# Minibinder variants against a bacterial cytidine deaminase

The target was cytidine deaminase from Bacteria candidate phyla, possibly a single domain of the protein.

Target sequence: MVTDLELKYLIEKAKLARENAFVPRSSHKVGACILTEDGEYFEGCNVESIISGLGTCAERAAIDHAVIHGKYNFKALVSFDAKINFPCGACLQYLLEFYQVSEKEITIISADMEGNIKTNSLFELQPHGYLTENNLDSLKSYKDKM

Starting minibinder: GIIRIRILRREIKALEKIVQKLEDQVTKALDDPDSDWTEAQIDREARKFSRNYNILERNQEELEELLKAL

Structure prediction before any mutation:
């Protein structure tokens, strides 16, 4: 369960990370922060590219930040934007793969500049997402790595 | 057994106090713009809170399972 303190701190880190977003094309800044099952926090912000395939959303950046530090089991992710907005389908699909690692549902939280907060489960937002049967044993082997 | 249940109850009570103290301290530091705490201190204590809360939850789950077996 995400505690009130963890939620507050996740939002704070996502809000701070948002300020560093690289958005010369859109000016639309997003921040994110992911909380691991073992209590670590990893923030990210969106990074645009003139080459469409190279850009990264804030949520993806936060997840990859955690993975660089050897974390594969996630408890919650906060997205922070000017107004309530949900992670894109690609980011939600990416999280579903990590759900297949941990076998624990991931809490998805949207927060905004006005102090609004909306909480969903991963499956509420992506109820028909792709769950792979390929390499499932290999995916699940990461559960024990942290 | 009964011995493990007693140990868990004692540990849960101790962890509840630790978790509550950490929650109060970190929340105060986050809410007070004049707080003396640095970003590094807040981060360290927020992570300590999360780690201790995870241990508390695991002990509560183990206690629940042991009580079901009675």
């Amino acid at each position: 369960m995400v505690t009130d303190l963890e939620l507050k701190y996740l939002i704070e880190k996502a809000k701070l990370a948002r300020e560093n977003a690289f958005v010369p094309r859109s000016s639309h800044k997003v921040g994110a922060c992911i909380l691991t099952e073992d209590g670590e926090y990893f923030e990210g912000c969106n990074v645009e590219s003139i080459i469409s395939g190279l850009g990264t959303c804030a949520e993806r950046a936060a997840i990859d930040h955690a993975v660089i530090h050897g974390k594969y089991n996630f408890k919650a992710l906060v997205s922070f934007d000017a107004k309530i907005n949900f992670p894109c389908g690609a980011c939600l699909q990416y999280l579903l793969e990590f759900y297949q690692v941990s076998e624990k549902e991931i809490t998805i939280i949207s927060a905004d500049m006005e102090g609004n907060i909306k909480t969903n489960s991963l499956f509420e937002l992506q109820p028909h997402g792709y769950l792979t049967e390929n390499n499932l044993d290999s995916l699940k082997s990461y559960k024990d790595k942290m | 057994g009964i011995i493990r249940i007693r140990i868990l109850r004692r540990e849960i009570k101790a962890l509840e106090k630790i978790v509550q103290k950490l929650e109060d301290q970190v929340t105060k530091a986050l809410d007070d713009p004049d707080s003396d705490w640095t970003e590094a201190q807040i981060d360290r204590e927020a992570r300590k809170f999360s780690r201790n809360y995870n241990i508390l939850e695991r002990n509560q789950e183990e206690l629940e399972e042991l009580l079901k077996a009675l």

All structures and binding changes here were predicted by computation, and none was measured.

## 1. F49L/N54E

Incorporating F49L/N54E was predicted to reduce affinity. On binder helix 2, Phe49 had covered the target's Thr3, Leu5 and Glu6, whereas the smaller leucine reached only Leu5. Binder Asn54 had hydrogen-bonded to the backbone of target Glu37, and glutamate instead put a negative charge beside that acidic residue. Lost packing and repulsion were both plausible causes. The starting design remained the template.

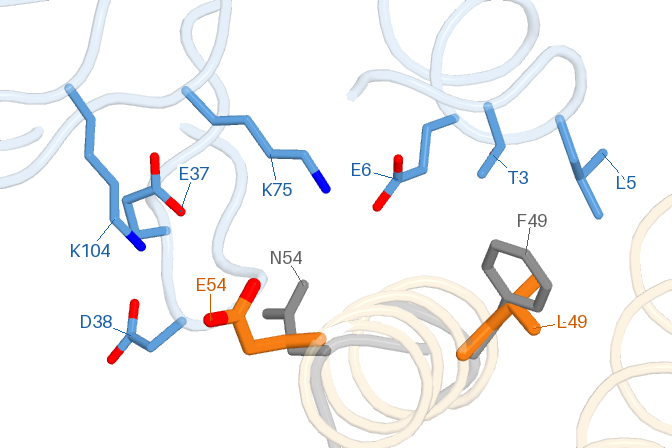
F49L/N54E near target Thr3, Leu5, Glu6 and Glu37, with old side chains in gray, new ones in orange and target residues in blue. Here and below, any dashes link polar atoms that lie close in one sampled model; the description keeps to bonds found in a majority of the models.

## 2. L30K/Y53Q/N54M

Variant L30K/Y53Q/N54M, scored against the target, showed a large loss in predicted affinity and could not be placed reliably. In the template, binder Leu30 on helix 1 lay against target Lys8 and Tyr9, Tyr53 rested on target Thr3, and Asn54 made its backbone hydrogen bond. Lysine beside Lys8 may have been repelled, but no single substitution could be blamed. The variant was dropped.

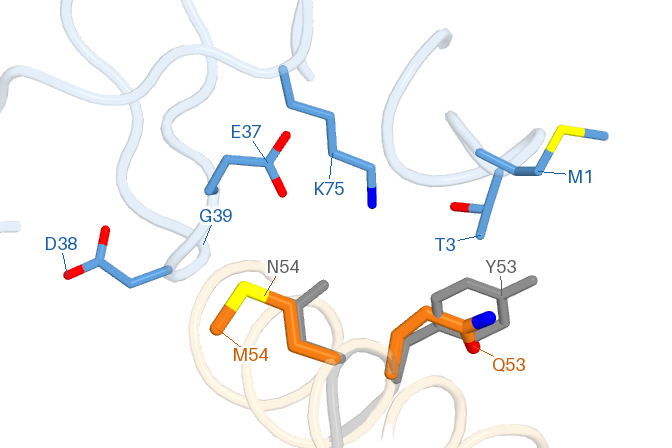
N54M and Y53Q, overlaid on the template's pose, near target Met1, Thr3 and Glu37.

## 3. V26L

With V26L, the binder's predicted affinity for the target fell sharply, and the model found no convincing arrangement of the complex. Val26 on binder helix 1 had touched target Leu5. Leucine is also hydrophobic and only a little larger, so the contacts did not explain so severe a result. Valine stayed in the template.

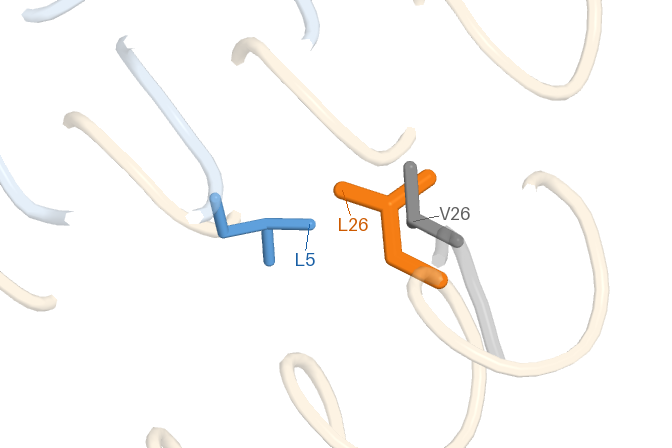
V26L beside target Leu5.

## 4. F49Y

Incorporating F49Y raised the predicted affinity. The binder's tyrosine kept the phenylalanine's contacts with target Thr3, Leu5 and Glu6, and added a hydrogen bond to Thr3. This patch mixes nonpolar and polar groups, which probably suited a ring tipped with a hydroxyl. Because the substitution was made alone, the gain could be assigned to it. This variant became the template.

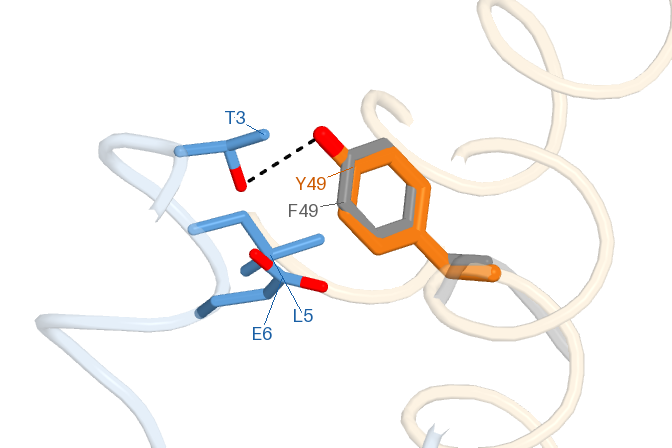
F49Y with target Thr3, Leu5 and Glu6.

## 5. V26M/Y49M

Variant V26M/Y49M came out with a loss in predicted affinity. Binder Met26 contacted target Tyr9, where valine had contacted Leu5. Met49 retained Leu5 but gave up the hydrogen bond to target Thr3 and the packing against Thr3 and Glu6. The resemblance to Leu49 suggested that an aliphatic chain covered this patch less well than a ring, although Met26 may have contributed. Neither substitution was kept.

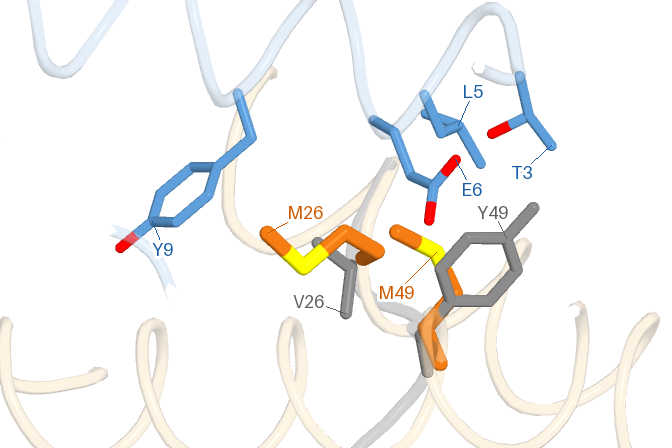
Y49M and V26M near target Thr3, Leu5, Glu6 and Tyr9.

## 6. E23F/L30V/D31Y

With E23F/L30V/D31Y, predicted affinity dropped steeply and the binding geometry became uncertain. All three positions lay on binder helix 1, where Glu23 had leaned on target Leu5, Leu30 had met Lys8 and Tyr9, and Asp31 had formed a salt bridge with Lys8. Removing two negative charges, adding two bulky rings and shortening the leucine could each have mattered. The template was unchanged.

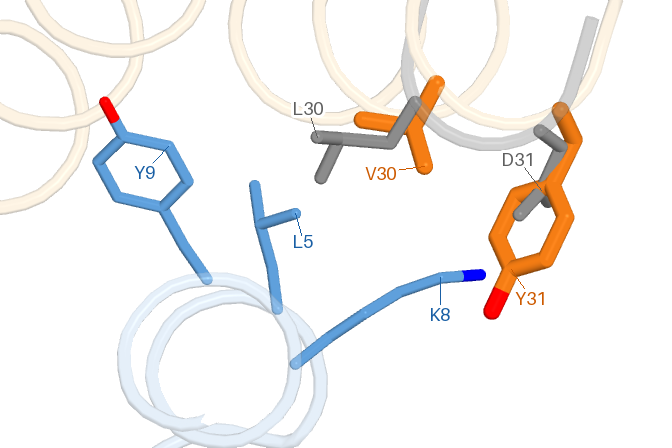
L30V and D31Y, overlaid on the template's pose, near target Leu5, Lys8 and Tyr9.

## 7. D43H/Y49R

Incorporating D43H/Y49R was expected to reduce affinity greatly, and no dependable complex emerged. Asp43 on binder helix 2 had hydrogen-bonded to target Tyr9 and paired with Lys13, a salt bridge that histidine could not reproduce. Arginine replaced the binder's aromatic ring over target Thr3, Leu5 and Glu6. Disturbing both sites at once probably explained the loss, and the variant was set aside.

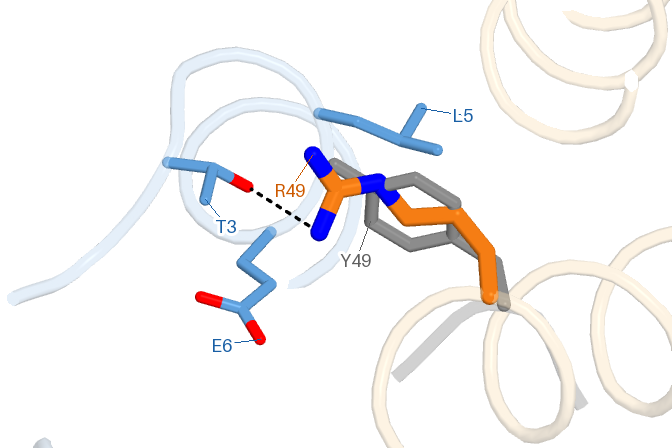
Y49R near target Thr3, Leu5 and Glu6.

## 8. L30V/S50Y/E57R

Variant L30V/S50Y/E57R, scored against the target, gave a large predicted loss in affinity, with no trustworthy placement. Binder Ser50 had sat against target Gly39 while hydrogen-bonding to Glu6 and Tyr41, and a rigid tyrosine may not have fitted there. Binder Glu57 had only grazed target Met1. L30V again shortened the binder's side chain facing target Lys8 and Tyr9, but was never tested alone. Nothing was carried forward.

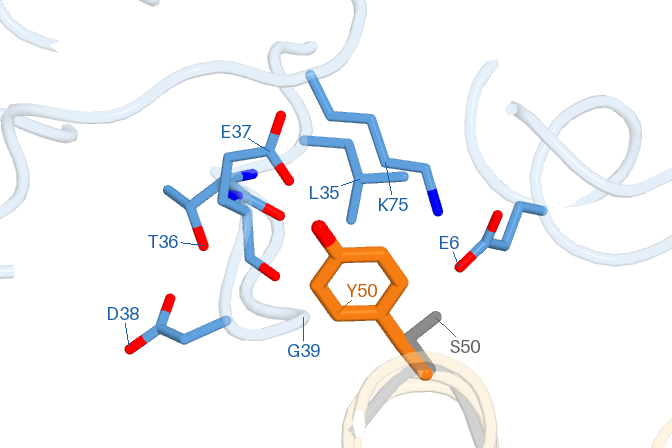
S50Y, overlaid on the template's pose, near target Glu6, Asp38 and Gly39.

## 9. S50A

With S50A, the predicted affinity stayed about where it was. The binder's alanine still lay against target Gly39 but lacked the hydroxyl that had bonded to Glu6 and Tyr41. Those hydrogen bonds apparently added little, perhaps because they only replaced bonds to water. The template kept serine.

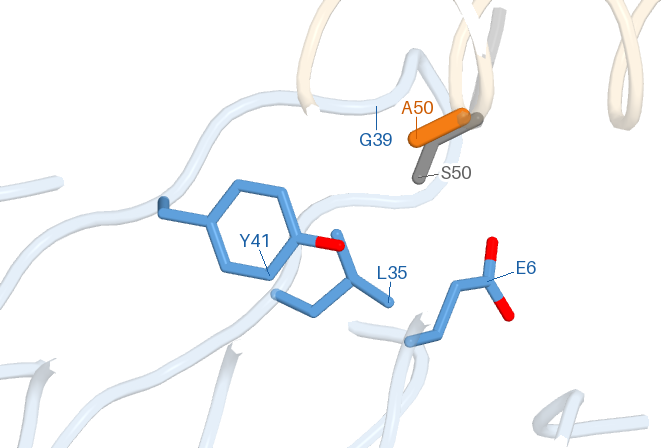
S50A among target Glu6, Leu35, Gly39 and Tyr41.

## 10. Y49T/S50R

Incorporating Y49T/S50R did not appreciably alter predicted affinity. Binder Thr49 merely brushed target Leu5, losing the tyrosine's broad contact and hydrogen bond. Binder Arg50 exchanged the serine's hydrogen bonds for a salt bridge with target Glu6 and a bond to the Met1 backbone. It lay along target Gly39 and Lys75, close to the lysine's like charge. Elsewhere, binder Glu39 paired with target Lys13 but neared target Glu43. Gains and losses may have cancelled, and the template stood.

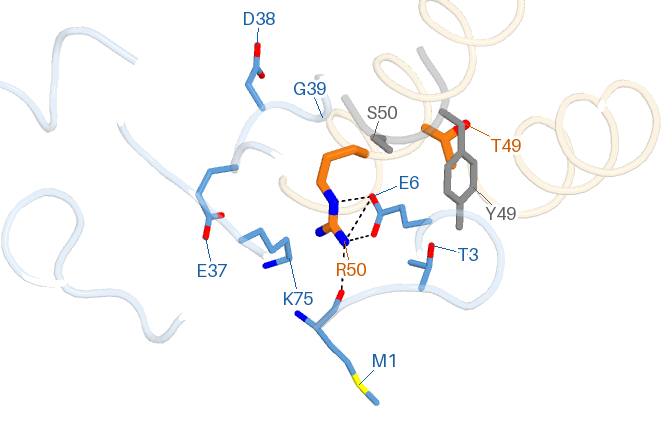
S50R and Y49T near target Met1, Thr3, Glu6, Gly39 and Lys75.

## 11. R51Y

Variant R51Y showed essentially no change in predicted affinity. Arg51 on binder helix 2 had formed a salt bridge with target Glu40, while tyrosine found no lasting partner. The bridge therefore seemed dispensable, as charge pairs exposed to water often are. The substitution was not adopted.

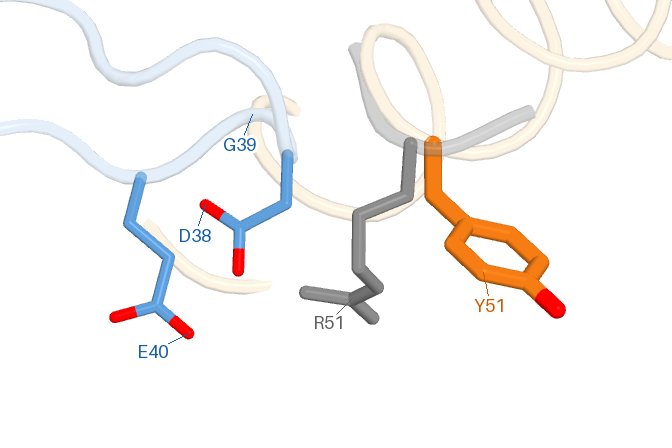
R51Y near target Asp38, Gly39 and Glu40.

## 12. T27N/T38S/A46M

With T27N/T38S/A46M, the binder's predicted affinity rose. On binder helix 2, Ala46 had touched only target Tyr9, whereas the long, flexible methionine extended across Leu5, Glu6, Tyr9 and Tyr41. On helix 1, Asn27 hydrogen-bonded to target Lys8, which threonine had only skimmed. Binder position 38, in the loop, stayed out of the interface, and binder Leu30 lost contact with target Tyr9.

Filling the space beside the target's leucine and tyrosines was a plausible source of the gain, but the new hydrogen bond could also have helped. All three substitutions entered the template.

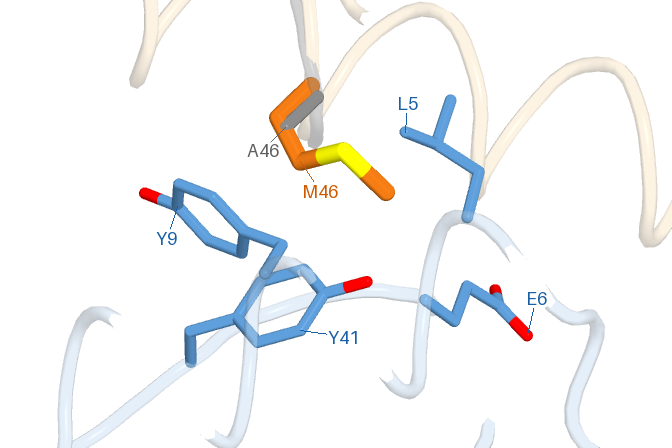
A46M with target Leu5, Glu6, Tyr9 and Tyr41.

## 13. E39P/N54S

Incorporating E39P/N54S boosted predicted affinity. Binder Pro39 gave up the glutamate's salt bridge with target Lys13, though proline is often well suited to the start of a helix. Binder Ser54 settled against target Asp38, replacing the asparagine's hydrogen bonds to Lys75 and the Glu37 backbone.

Binder Glu61 gained a salt bridge with target Lys104, and binder Ser50 pressed against target Tyr41. Meanwhile, binder Leu30 and Asp31 lost target Lys8, and Met46 lost Tyr41. A smaller residue at position 54 may have let helix 2 seat differently, but the two substitutions were not separated. Both joined the template.

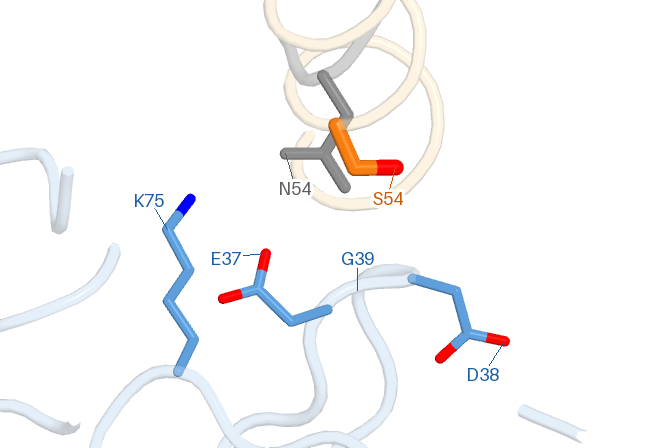
N54S near target Glu37, Asp38, Gly39 and Lys75.

## 14. K21I/S54A

Variant K21I/S54A, scored against the target, showed no clear change in predicted affinity. Position 21 on binder helix 1 did not engage the target with either side chain. Binder Ala54 met target Asp38 just as serine had, suggesting that small size mattered more there than the hydroxyl. The template was retained.

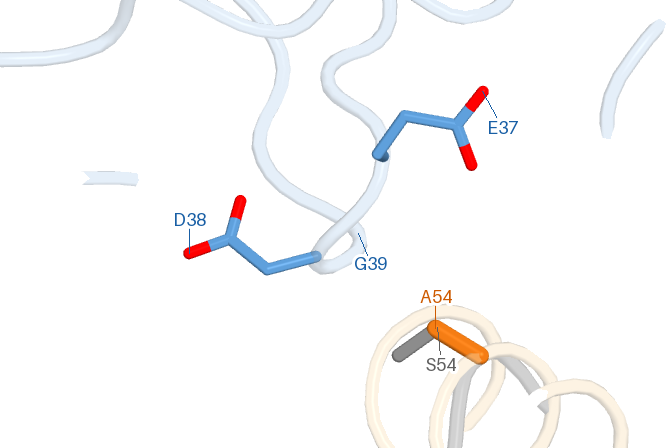
S54A beside target Glu37, Asp38 and Gly39.

## 15. E23Q/R47Y/R58V

With E23Q/R47Y/R58V, predicted affinity fell. Binder Gln23 preserved the contact with target Leu5. Binder Tyr47 lay against target Gly39 and Glu40, where arginine had made only glancing contact, and Val58 lost the other arginine's faint contact with target Glu37 and Asp38. The added packing did not account for a loss. Removing two positive charges near this acidic stretch might have, although R51Y had been tolerated. The variant was discarded.

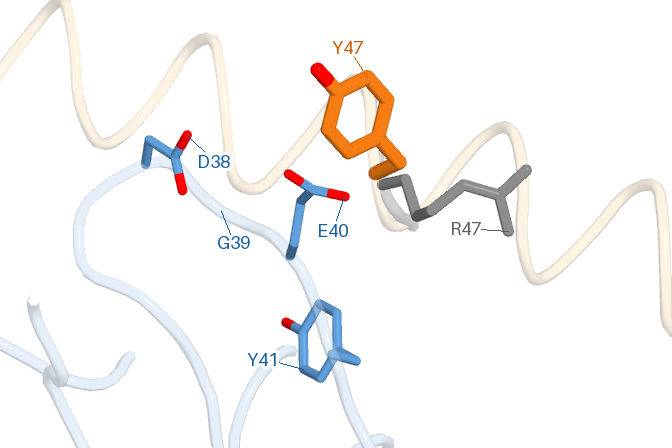
R47Y near target Asp38, Gly39, Glu40 and Tyr41.

## 16. V26L/Y53F

Incorporating V26L/Y53F left predicted affinity about the same. Binder Phe53 kept the tyrosine's contact with target Thr3 and also reached Met1, so the hydroxyl seemed unnecessary. Binder Leu26 rested on target Leu5 as valine had, in contrast to the severe result in variant 3. Either Phe53 or the altered template may have accommodated it. Neither substitution was retained.

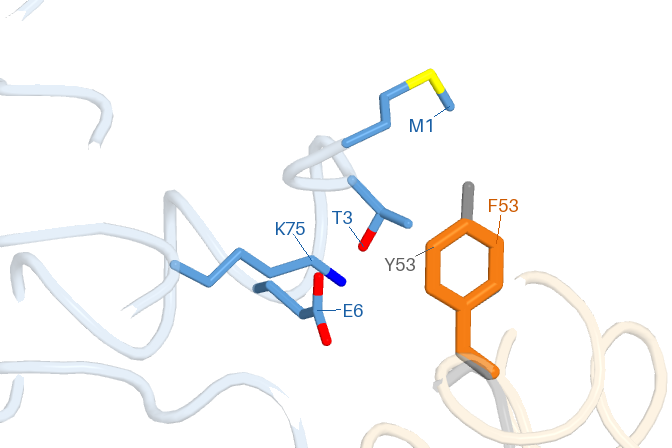
Y53F near target Met1, Thr3, Glu6 and Lys75.

## 17. K21I/V26L/S54A

Variant K21I/V26L/S54A also gave no real change in predicted affinity. Binder Ile21 remained clear of the target, Leu26 contacted target Leu5, and Ala54 contacted target Asp38. Leucine was thus tolerated without Phe53, suggesting that its earlier effect depended on the surrounding design. The template stayed as it was.

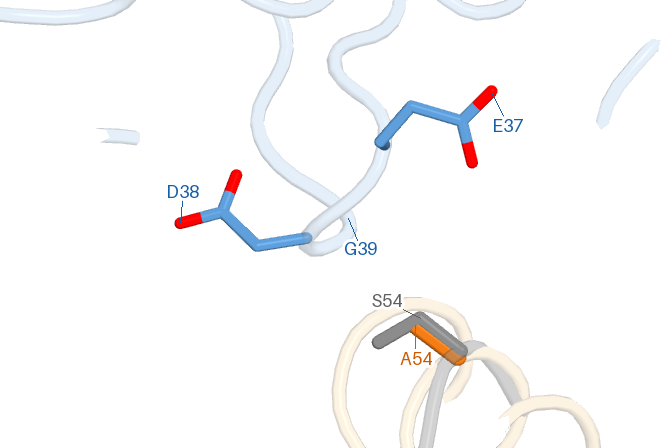
S54A with target Glu37, Asp38 and Gly39.

## The best design and what the target favored

Variant 13 was the best overall, carrying T27N/T38S/E39P/A46M/F49Y/N54S. Its predicted affinity was far higher than that of the starting design, and its interface was modelled with confidence.

Final sequence: GIIRIRILRREIKALEKIVQKLEDQVNKALDDPDSDWSPAQIDREMRKYSRNYSILERNQEELEELLKAL

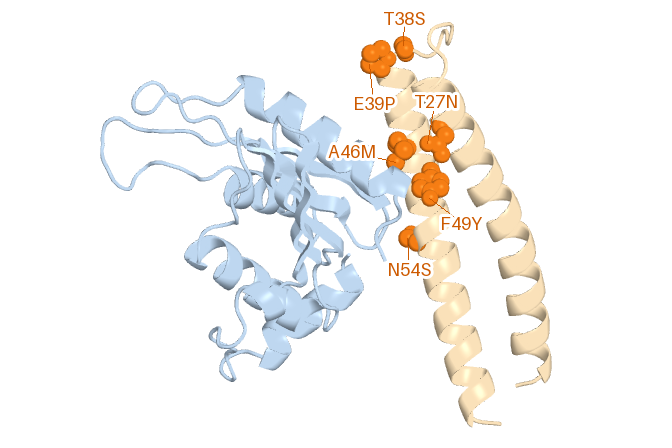
The final complex, with the target in pale blue, the binder in pale orange and side chains that differ from the start as orange spheres.

The predictions favored a binder whose helix 2 covered the target's N-terminal residues and first helix. Tyrosine was preferred at binder position 49, spanning target Thr3, Leu5 and Glu6 and hydrogen-bonding to Thr3. Methionine at 46, part of an improved variant, added a long hydrophobic chain over target Leu5, Glu6 and Tyr9. Either aromatic residue tried at 53 served against target Thr3, while binder Glu23 and Val26 flanked target Leu5 from helix 1.

Serine or alanine suited binder positions 50 and 54, facing target Gly39 and Asp38, although arginine at 50 was tolerated alongside Thr49. Acidic binder residues met target lysines: Asp43 paired with Lys13 and bonded to Tyr9, Glu57 paired with Lys75 and bonded to the Met1 backbone, and Glu61 paired with Lys104. None of these was tested alone, and the dispensable Arg51 bridge showed that a modelled contact need not add affinity.

The predictions argued against leucine or methionine at binder position 49, glutamate at 54 beside target Glu37, a bulky ring at 50, and replacing Leu30, Asp43 or the arginines at 47 and 58 together. Each warning came from combined substitutions and so remained tentative. Valine was the safer choice at 26, since leucine's predicted effect ranged from neutral to severely harmful depending on the template.